# Mutating a nanobody against a bacterial DUF192 protein

Target, a DUF192 domain-containing protein or one domain of it: MVGTSGDYLVAFNRSRQREIAAKVLKAEDYQSRSQGLLGKGAMDPQEGLWIIPCPMIHTFFMKFAIDVLFLNRDLKVVRVMENLRPWRLSPWVFKAHSVLELAAGTVGGLTCVGDQIEIR

Starting nanobody: QVQLVESGGGSVQAGGSLRLSCAASGSTISDYVLAWFRQAPGKGREGVAVIIPVTVYRDAVKGRFTISQDNAKNTLYLQMNSLKPEDTAMYYCAAVKKDSPFSAVFSEGQFAYWGQGTQVTVSS

The predicted pose of the binder on its target:
């Protein structure tokens, strides 16, 4: 399942049989999160940050836009936000348990609400 | 690195008010995103209010609690009005640097610095 905090996970859309991102980091605490976004002007196309638990996000201090998948406890997509620009606050997504943050453009209409995600 | 110390907890009857304080030292709180969390007995720690250029509140406390900061006194506050028995919990202040890659609003794992907590008990 999940390796060490330094190991990458792969996010895969089982409903569409498509890989979403191959360089996903799980962010459960402050230290593990700093590796993914700190010091970058943008996310690379294969990068992802899986934040758990997380029903709501903000981008007030970010320097680039992201795509966001809100996931329930079963990793089913309950909300999609594409091209979320800096200085924004997401709604509270009450069905969500976690969030997968991706490079802007990664979703591209290819992952939808109701899709089953696998992160391994 | 900032150190945080909460105070102002206590026992109060339902409908009452309390004001919590979180005194900071070692750093200026204006450099941090600041929040209050709470933990009821047998439950996980949950976010209550956060200041992220804007204030965000958990629905259960919206309209009753007010988070604020006084940069001159280096202190974070939580004004709690119309208290209910379900507000009974240990209350913690938390901080993380503004320029960190912090995006989760109420995820306790995103906060680097924590106080020891102050107990709030609301009786019927």
């Amino acid at each position: 399942m999940v390796g060490t905090s330094g190991d990458y996970l792969v996010a895969f859309n089982r409903s569409r049989q498509r890989e979403i991102a191959a360089k996903v980091l799980k962010a459960e605490d402050y230290q593990s999160r700093s590796q993914g976004l700190l010091g970058k002007g943008a996310m690379d196309p294969q990068e992802g940050l899986w934040i758990i638990p997380c029903p709501m996000i903000h981008t007030f201090f970010m320097k680039f836009a992201i795509d966001v998948l809100f996931l329930n406890r079963d990793l089913k997509v309950v909300r999609v936000m594409e091209n979320l620009r800096p200085w924004r606050l997401s709604p509270w997504v009450f069905k969500a348990h976690s969030v997968l943050e991706l490079a802007a453009g990664t979703v591209g209409g290819l992952t939808c609400v109701g899709d089953q995600i696998e992160i391994r | 690195q900032v150190q945080l110390v909460e105070s102002g907890g206590g026992s109060v009857q339902a409908g009452g008010s309390l004001r919590l304080s979180c005194a900071a030292s070692g750093s200026t709180i204006s450099d941090y995103v600041l929040a209050w969390f709470r933990q009821a007995p047998g439950k996980g720690r949950e976010g209550v209010a956060v200041i992220i250029p804007v204030t965000v509140y958990r629905d259960a406390v919206k309209g009753r609690f007010t988070i604020s900061q006084d940069n001159a006194k280096n202190t974070l506050y939580l004004q709690m009005n119309s208290l209910k028995p379900e507000d009974t919990a240990m209350y913690y202040c938390a901080a993380v640097k503004k320029d960190s890659p912090f995006s989760a609003v109420f995820s306790e794992g995103q906060f680097a610095y924590w106080g020891q907590g102050t107990q709030v008990t609301v009786s019927s």

The site combines target loops, notably P53 to M62, with helical residues Y30, R33 and S34. The nanobody's CDR2 lies against target F60, F61, W87 and W92, while CDR3 hydrogen-bonds to the backbone at target Y30, P53, M56 and H58.

Every structure, gain, loss and neutral effect here is computed, not measured. Numbering is sequential along each chain. All mutations are in the nanobody, and each round is compared with the parent sequence, the best design so far.

## Round 1

I52M + S100A + F106L is predicted to be severely damaging. In the parent, nanobody I52 rests against target H58, F60 and F61, F106 meets target W92, and S100 only grazes target Y30. The variant cannot be placed reliably. Disturbing two hydrophobic contacts may be responsible, but the mutations cannot be judged separately.

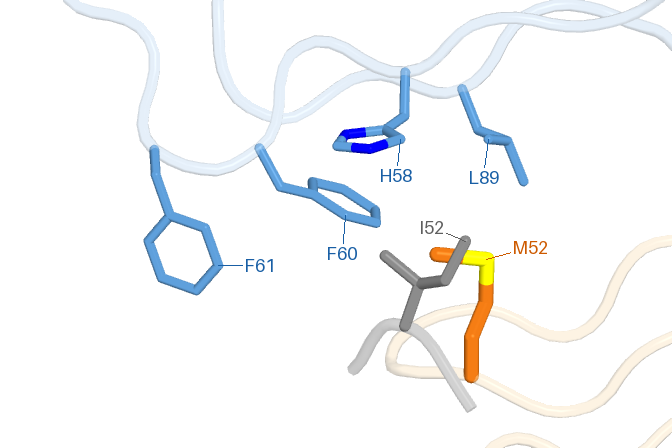
I52M near target H58, F60, F61 and L89, with the old side chain gray, the new one orange and target residues blue. These views use one predicted model apiece and draw its polar contacts as dashes; a bond that most other predictions lack is treated as absent in the text.

## Round 2

K98V + F102H + Q110L underperforms badly in silico. These mutations shorten the side chain touching target F61, put a more polar ring beside target H58, and make a peripheral glutamine hydrophobic. No dependable complex emerges to show which matters.

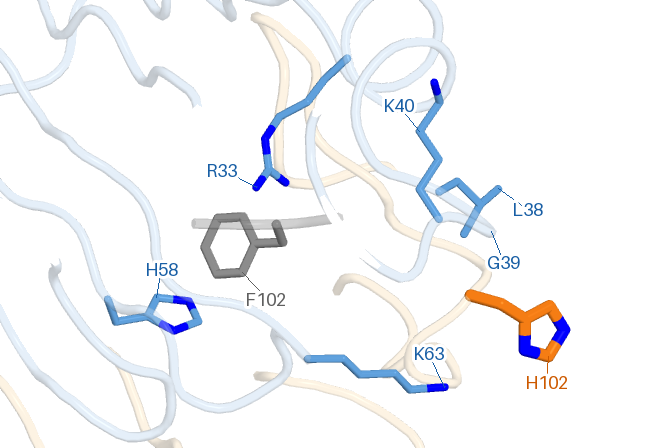
F102H laid onto the parent's pose, near target R33, L38 and H58.

## Round 3

P101A + S103N + F111Y is predicted to be advantageous and becomes the parent sequence. Alanine largely gives up proline's contacts with target S34 and L38. N103 keeps serine's hydrogen bonds to target H58 and E101 and adds packing against H58, while nanobody F102 trades packing with H58 for target Y30. Neither residue at 111 makes steady contact. The loop may settle more favorably, though no single mutation can be credited.

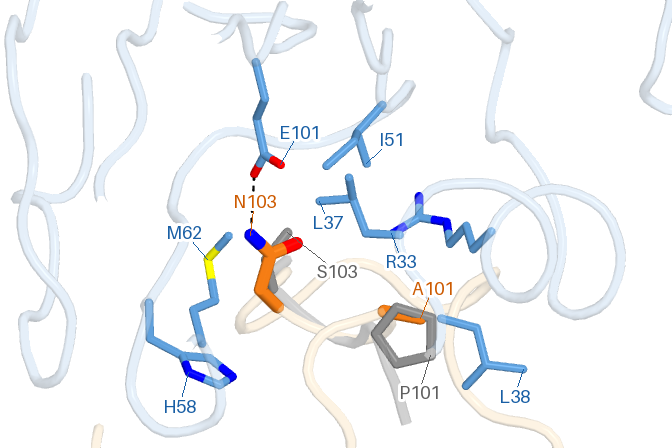
S103N and P101A near target R33, L38, H58 and E101.

## Round 4

A104G gives a far poorer predicted binder, with no trustworthy placement. Alanine only brushes its target neighbors, including I51, C54 and I57, but sits between two nanobody residues that hydrogen-bond to the target backbone. Glycine's flexibility may unsettle that stretch.

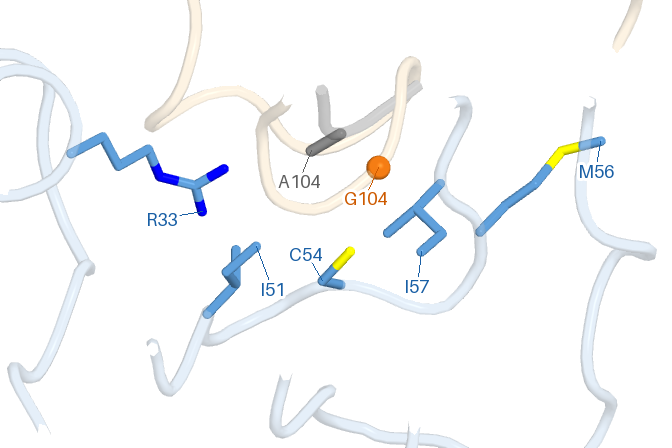
A104G laid onto the parent's pose, near target I51, C54, M56 and I57.

## Round 5

Q110H is predicted to be helpful and is carried forward. The parent's glutamine lies against target R33; histidine keeps that contact and adds a hydrogen bond, plausibly because its rigid ring holds an accepting nitrogen in place. Nanobody F106 also gains contact with target M56.

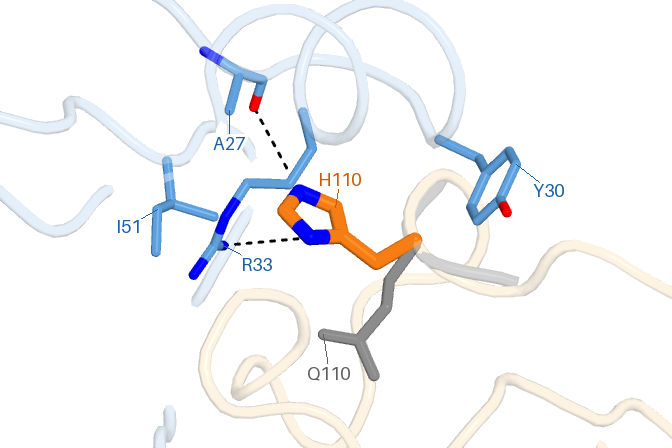
Q110H near target A27, Y30, R33 and I51.

## Round 6

V33I + I52R + G109N is predicted to be very harmful. The parent's V33 and I52 both touch target F61, and G109 forms a backbone hydrogen bond with target Y30. Charge in a hydrophobic patch or crowding at the glycine could be the cause, but the modelled complex is too uncertain to tell.

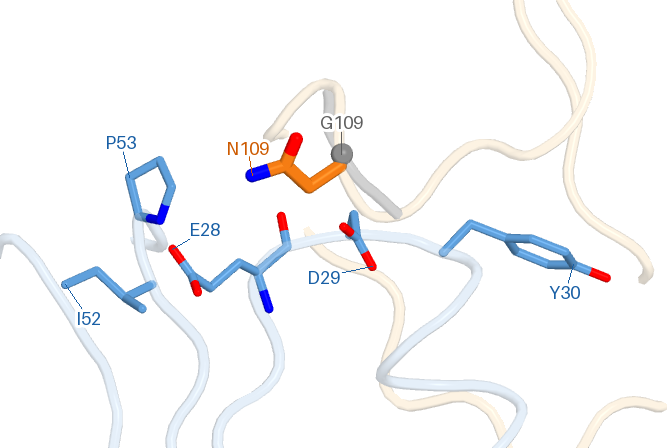
G109N laid onto the parent's pose, near target E28, D29 and Y30.

## Round 7

N103T outperforms the parent sequence in silico and replaces it. Threonine retains the hydrogen bonds to target E101 and the H58 backbone, while shedding asparagine's bond to target R33 and its packing with H58 and M62. Nanobody H110 shifts from R33 to target A27, E28 and D29. The compact, branched side chain may steady the loop and let its neighbors fit better.

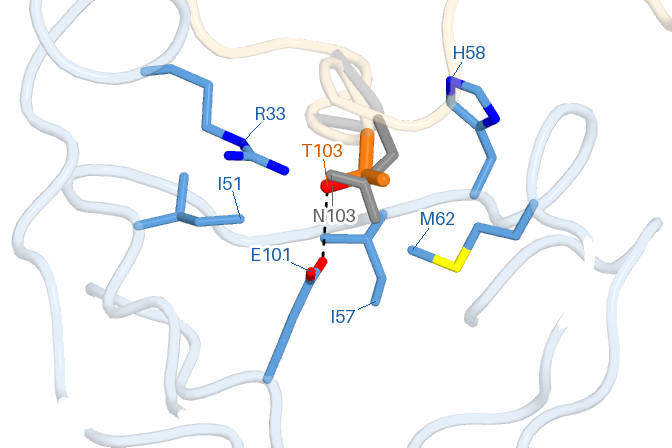
N103T near target R33, H58, M62 and E101.

## Round 8

T103S + H110T + Y113D is a much poorer predicted binder and lacks a convincing pose. Serine could still reach target E101, as it does in the starting design. Losing the histidine ring from target A27, E28, D29 and I51 is one suspect; another is the new charge at 113, where tyrosine skims target Y30.

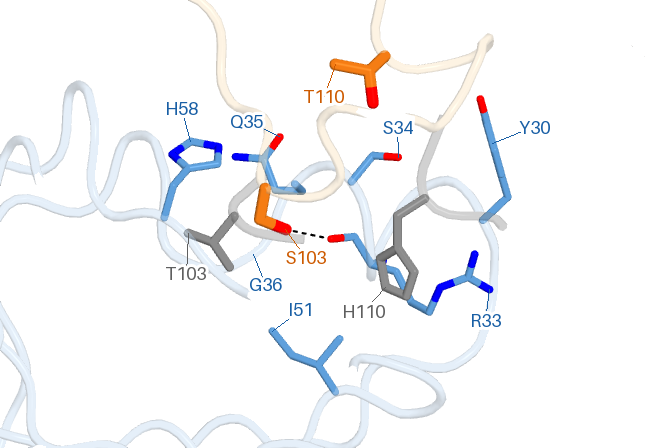
T103S and H110T near target Y30, R33, I51 and H58.

## Round 9

S107R is predicted to be highly damaging. Serine hydrogen-bonds to the backbone of target P53, whereas arginine reaches the backbone of target A27, E28 and I52. Meanwhile, nanobody A101 and F102 lose contacts with target R33, and F106 leaves target M56. The long side chain appears to make its bonds at the expense of the loop's fit.

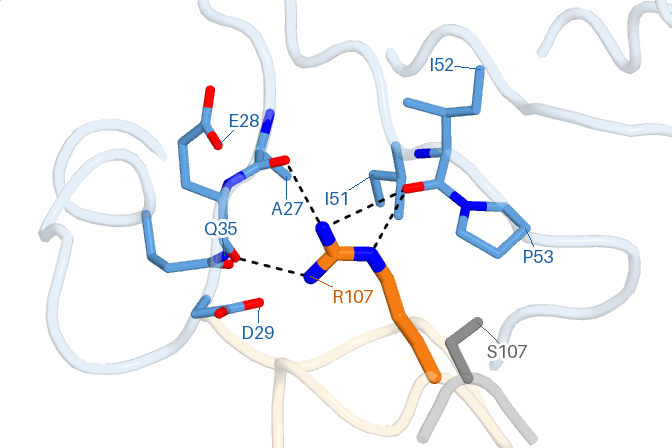
S107R near target A27, E28, I52 and P53.

## Round 10

G109W + H110K + Y113T underperforms by a wide margin in silico. Tryptophan takes over histidine's contacts with target A27, E28, D29 and I51, and bonds to the backbone of target I52, but glycine's bond to target Y30 disappears. K110 and T113 contribute little or no contact, and nanobody R58 leaves target W92. The bulky ring may be displacing the loop, although it is not tested alone.

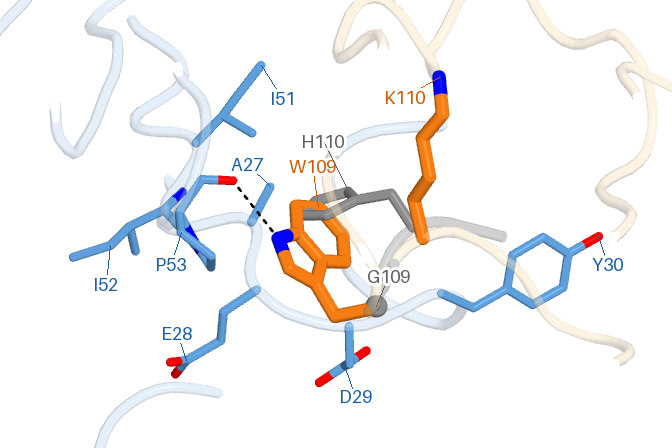
G109W and H110K near target A27, E28, D29, Y30 and I51.

## Round 11

I52V + T103I + Y113H is predicted to be strongly harmful, and no credible binding arrangement results. Valine offers less surface to target H58, F60 and F61, and isoleucine lacks a hydroxyl for target E101. Either loss could matter, as could replacing the tyrosine near target Y30.

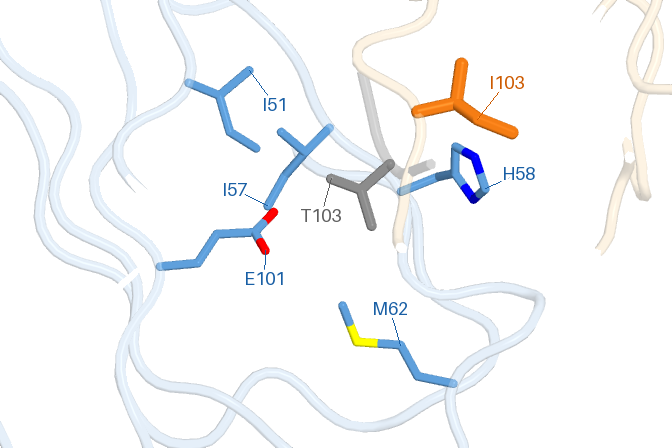
T103I laid onto the parent's pose, near target I57, H58 and E101.

## Round 12

F102Y is predicted to be tolerated, with essentially no change, so the parent stays. Tyrosine preserves the contacts with target Y30 and R33 and the backbone hydrogen bond to target H58, but loses target S34. Its hydroxyl finds no target partner, suggesting that the ring does the work.

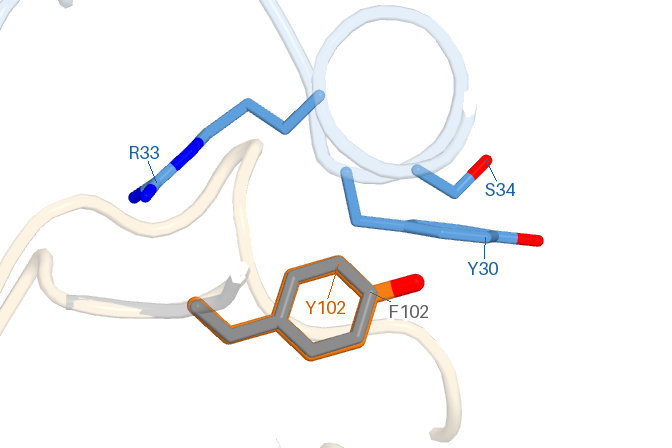
F102Y near target Y30, R33 and S34.

## Round 13

D99Y makes a far poorer predicted binder. Tyrosine lies against target F61, which aspartate scarcely reaches. However, nanobody S100 loses target M62, A101 loses its backbone bond to target R33, and H110 loses target E28. The aromatic contact seems to come with a costly shift along CDR3.

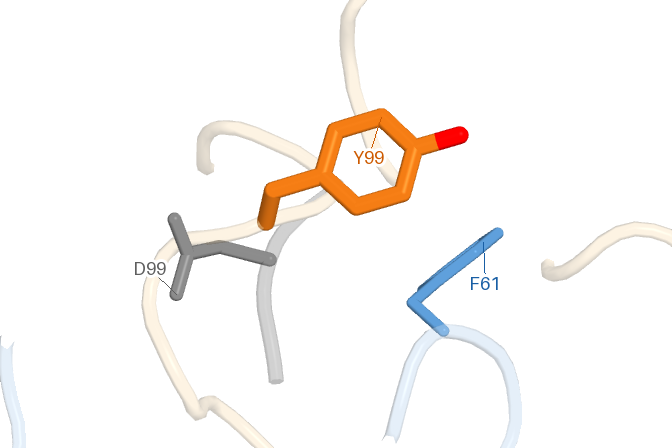
D99Y beside target F61.

## Round 14

H110Q, a reversion, underperforms heavily in silico. Glutamine returns to target R33, abandoning histidine's hydrogen bond to the target A27 backbone and its packing with A27, E28, D29 and I51. Nanobody contacts with target W92 and M56 also diminish. As in round 5, the ring appears the better anchor.

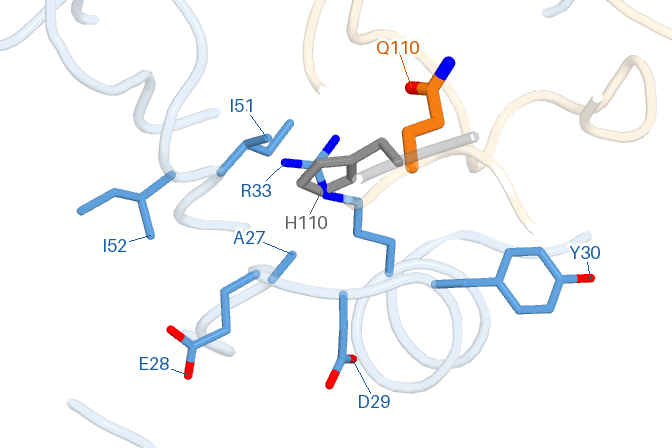
H110Q near target A27, E28, D29, R33 and I51.

## Round 15

H110Y is predicted to be very damaging. Tyrosine keeps the hydrogen bond to target A27 and the contact with I51, but exchanges E28 and D29 for R33. Nanobody F102 also loses target Y30. Aromaticity alone seems insufficient, and histidine's smaller size may matter.

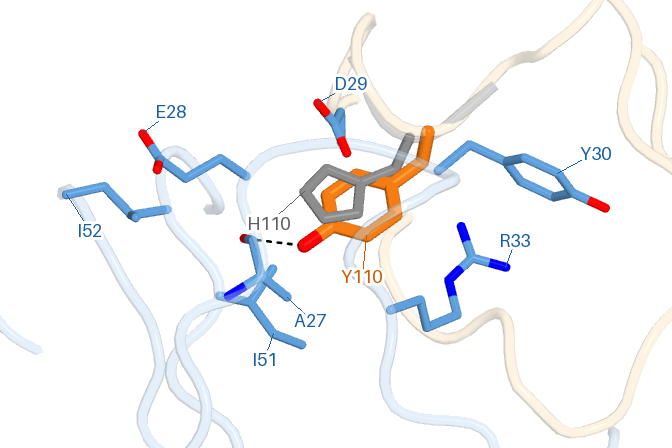
H110Y near target A27, E28, D29, R33 and I51.

## Round 16

A101V is predicted to be harmful, though less severely. Valine reaches target L37 and L38 but loses alanine's backbone hydrogen bond to target R33. Nanobody D99 gains a salt bridge with R33, while S100 and F102 lose target M62 and Y30. The extra bulk probably redirects the loop, at a cost the new contacts do not repay.

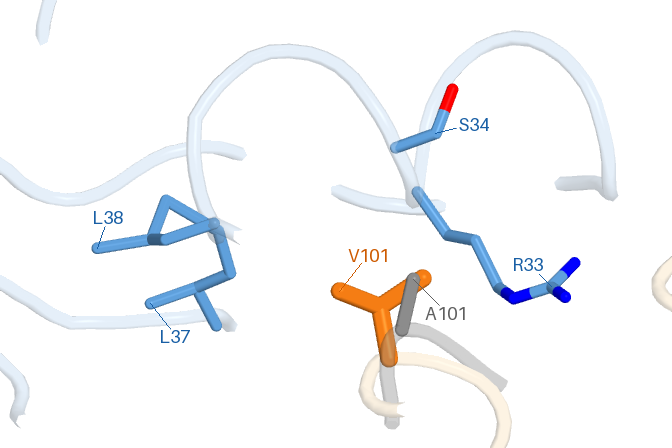
A101V near target R33, S34, L37 and L38.

## What this target wants from a binder

The best design comes from round 7. It carries P101A + S103T + Q110H + F111Y and is a far better predicted binder than the start, with a confidently modelled interface.

Final nanobody: QVQLVESGGGSVQAGGSLRLSCAASGSTISDYVLAWFRQAPGKGREGVAVIIPVTVYRDAVKGRFTISQDNAKNTLYLQMNSLKPEDTAMYYCAAVKKDSAFTAVFSEGHYAYWGQGTQVTVSS

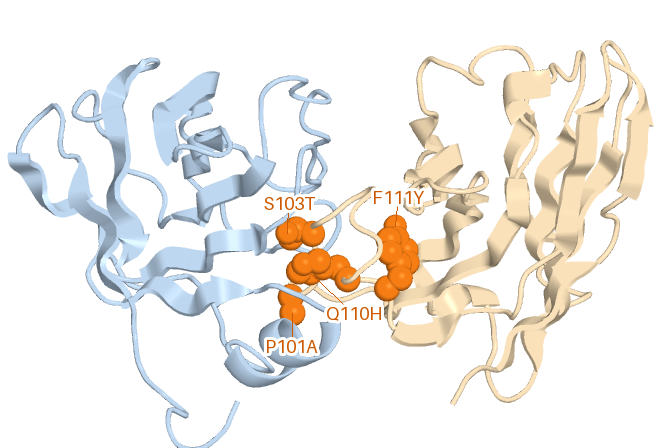
The whole final complex, with the target pale blue, the nanobody pale orange and side chains that differ from the start as orange spheres.

The predictions favor hydrophobic contact with the target's aromatic patch: nanobody V33, I52, P53 and V54 around target F60 and F61, and F106 against target M56 and W92. These positions are never mutated singly, so their exact requirements remain open.

They also favor a CDR3 whose backbone bonds to the target, through nanobody A101 to target R33, T103 to H58, V105 to M56 and G109 to Y30. The preferred side chains are alanine at 101 and 104, phenylalanine or tyrosine at 102, threonine at 103 facing target E101, serine at 107, and histidine at 110 beside target A27 to D29.

The models argue against glycine at 104, glutamine or tyrosine at 110, and added bulk at 99, 101 or 107, where new local contacts come with losses elsewhere along the loop.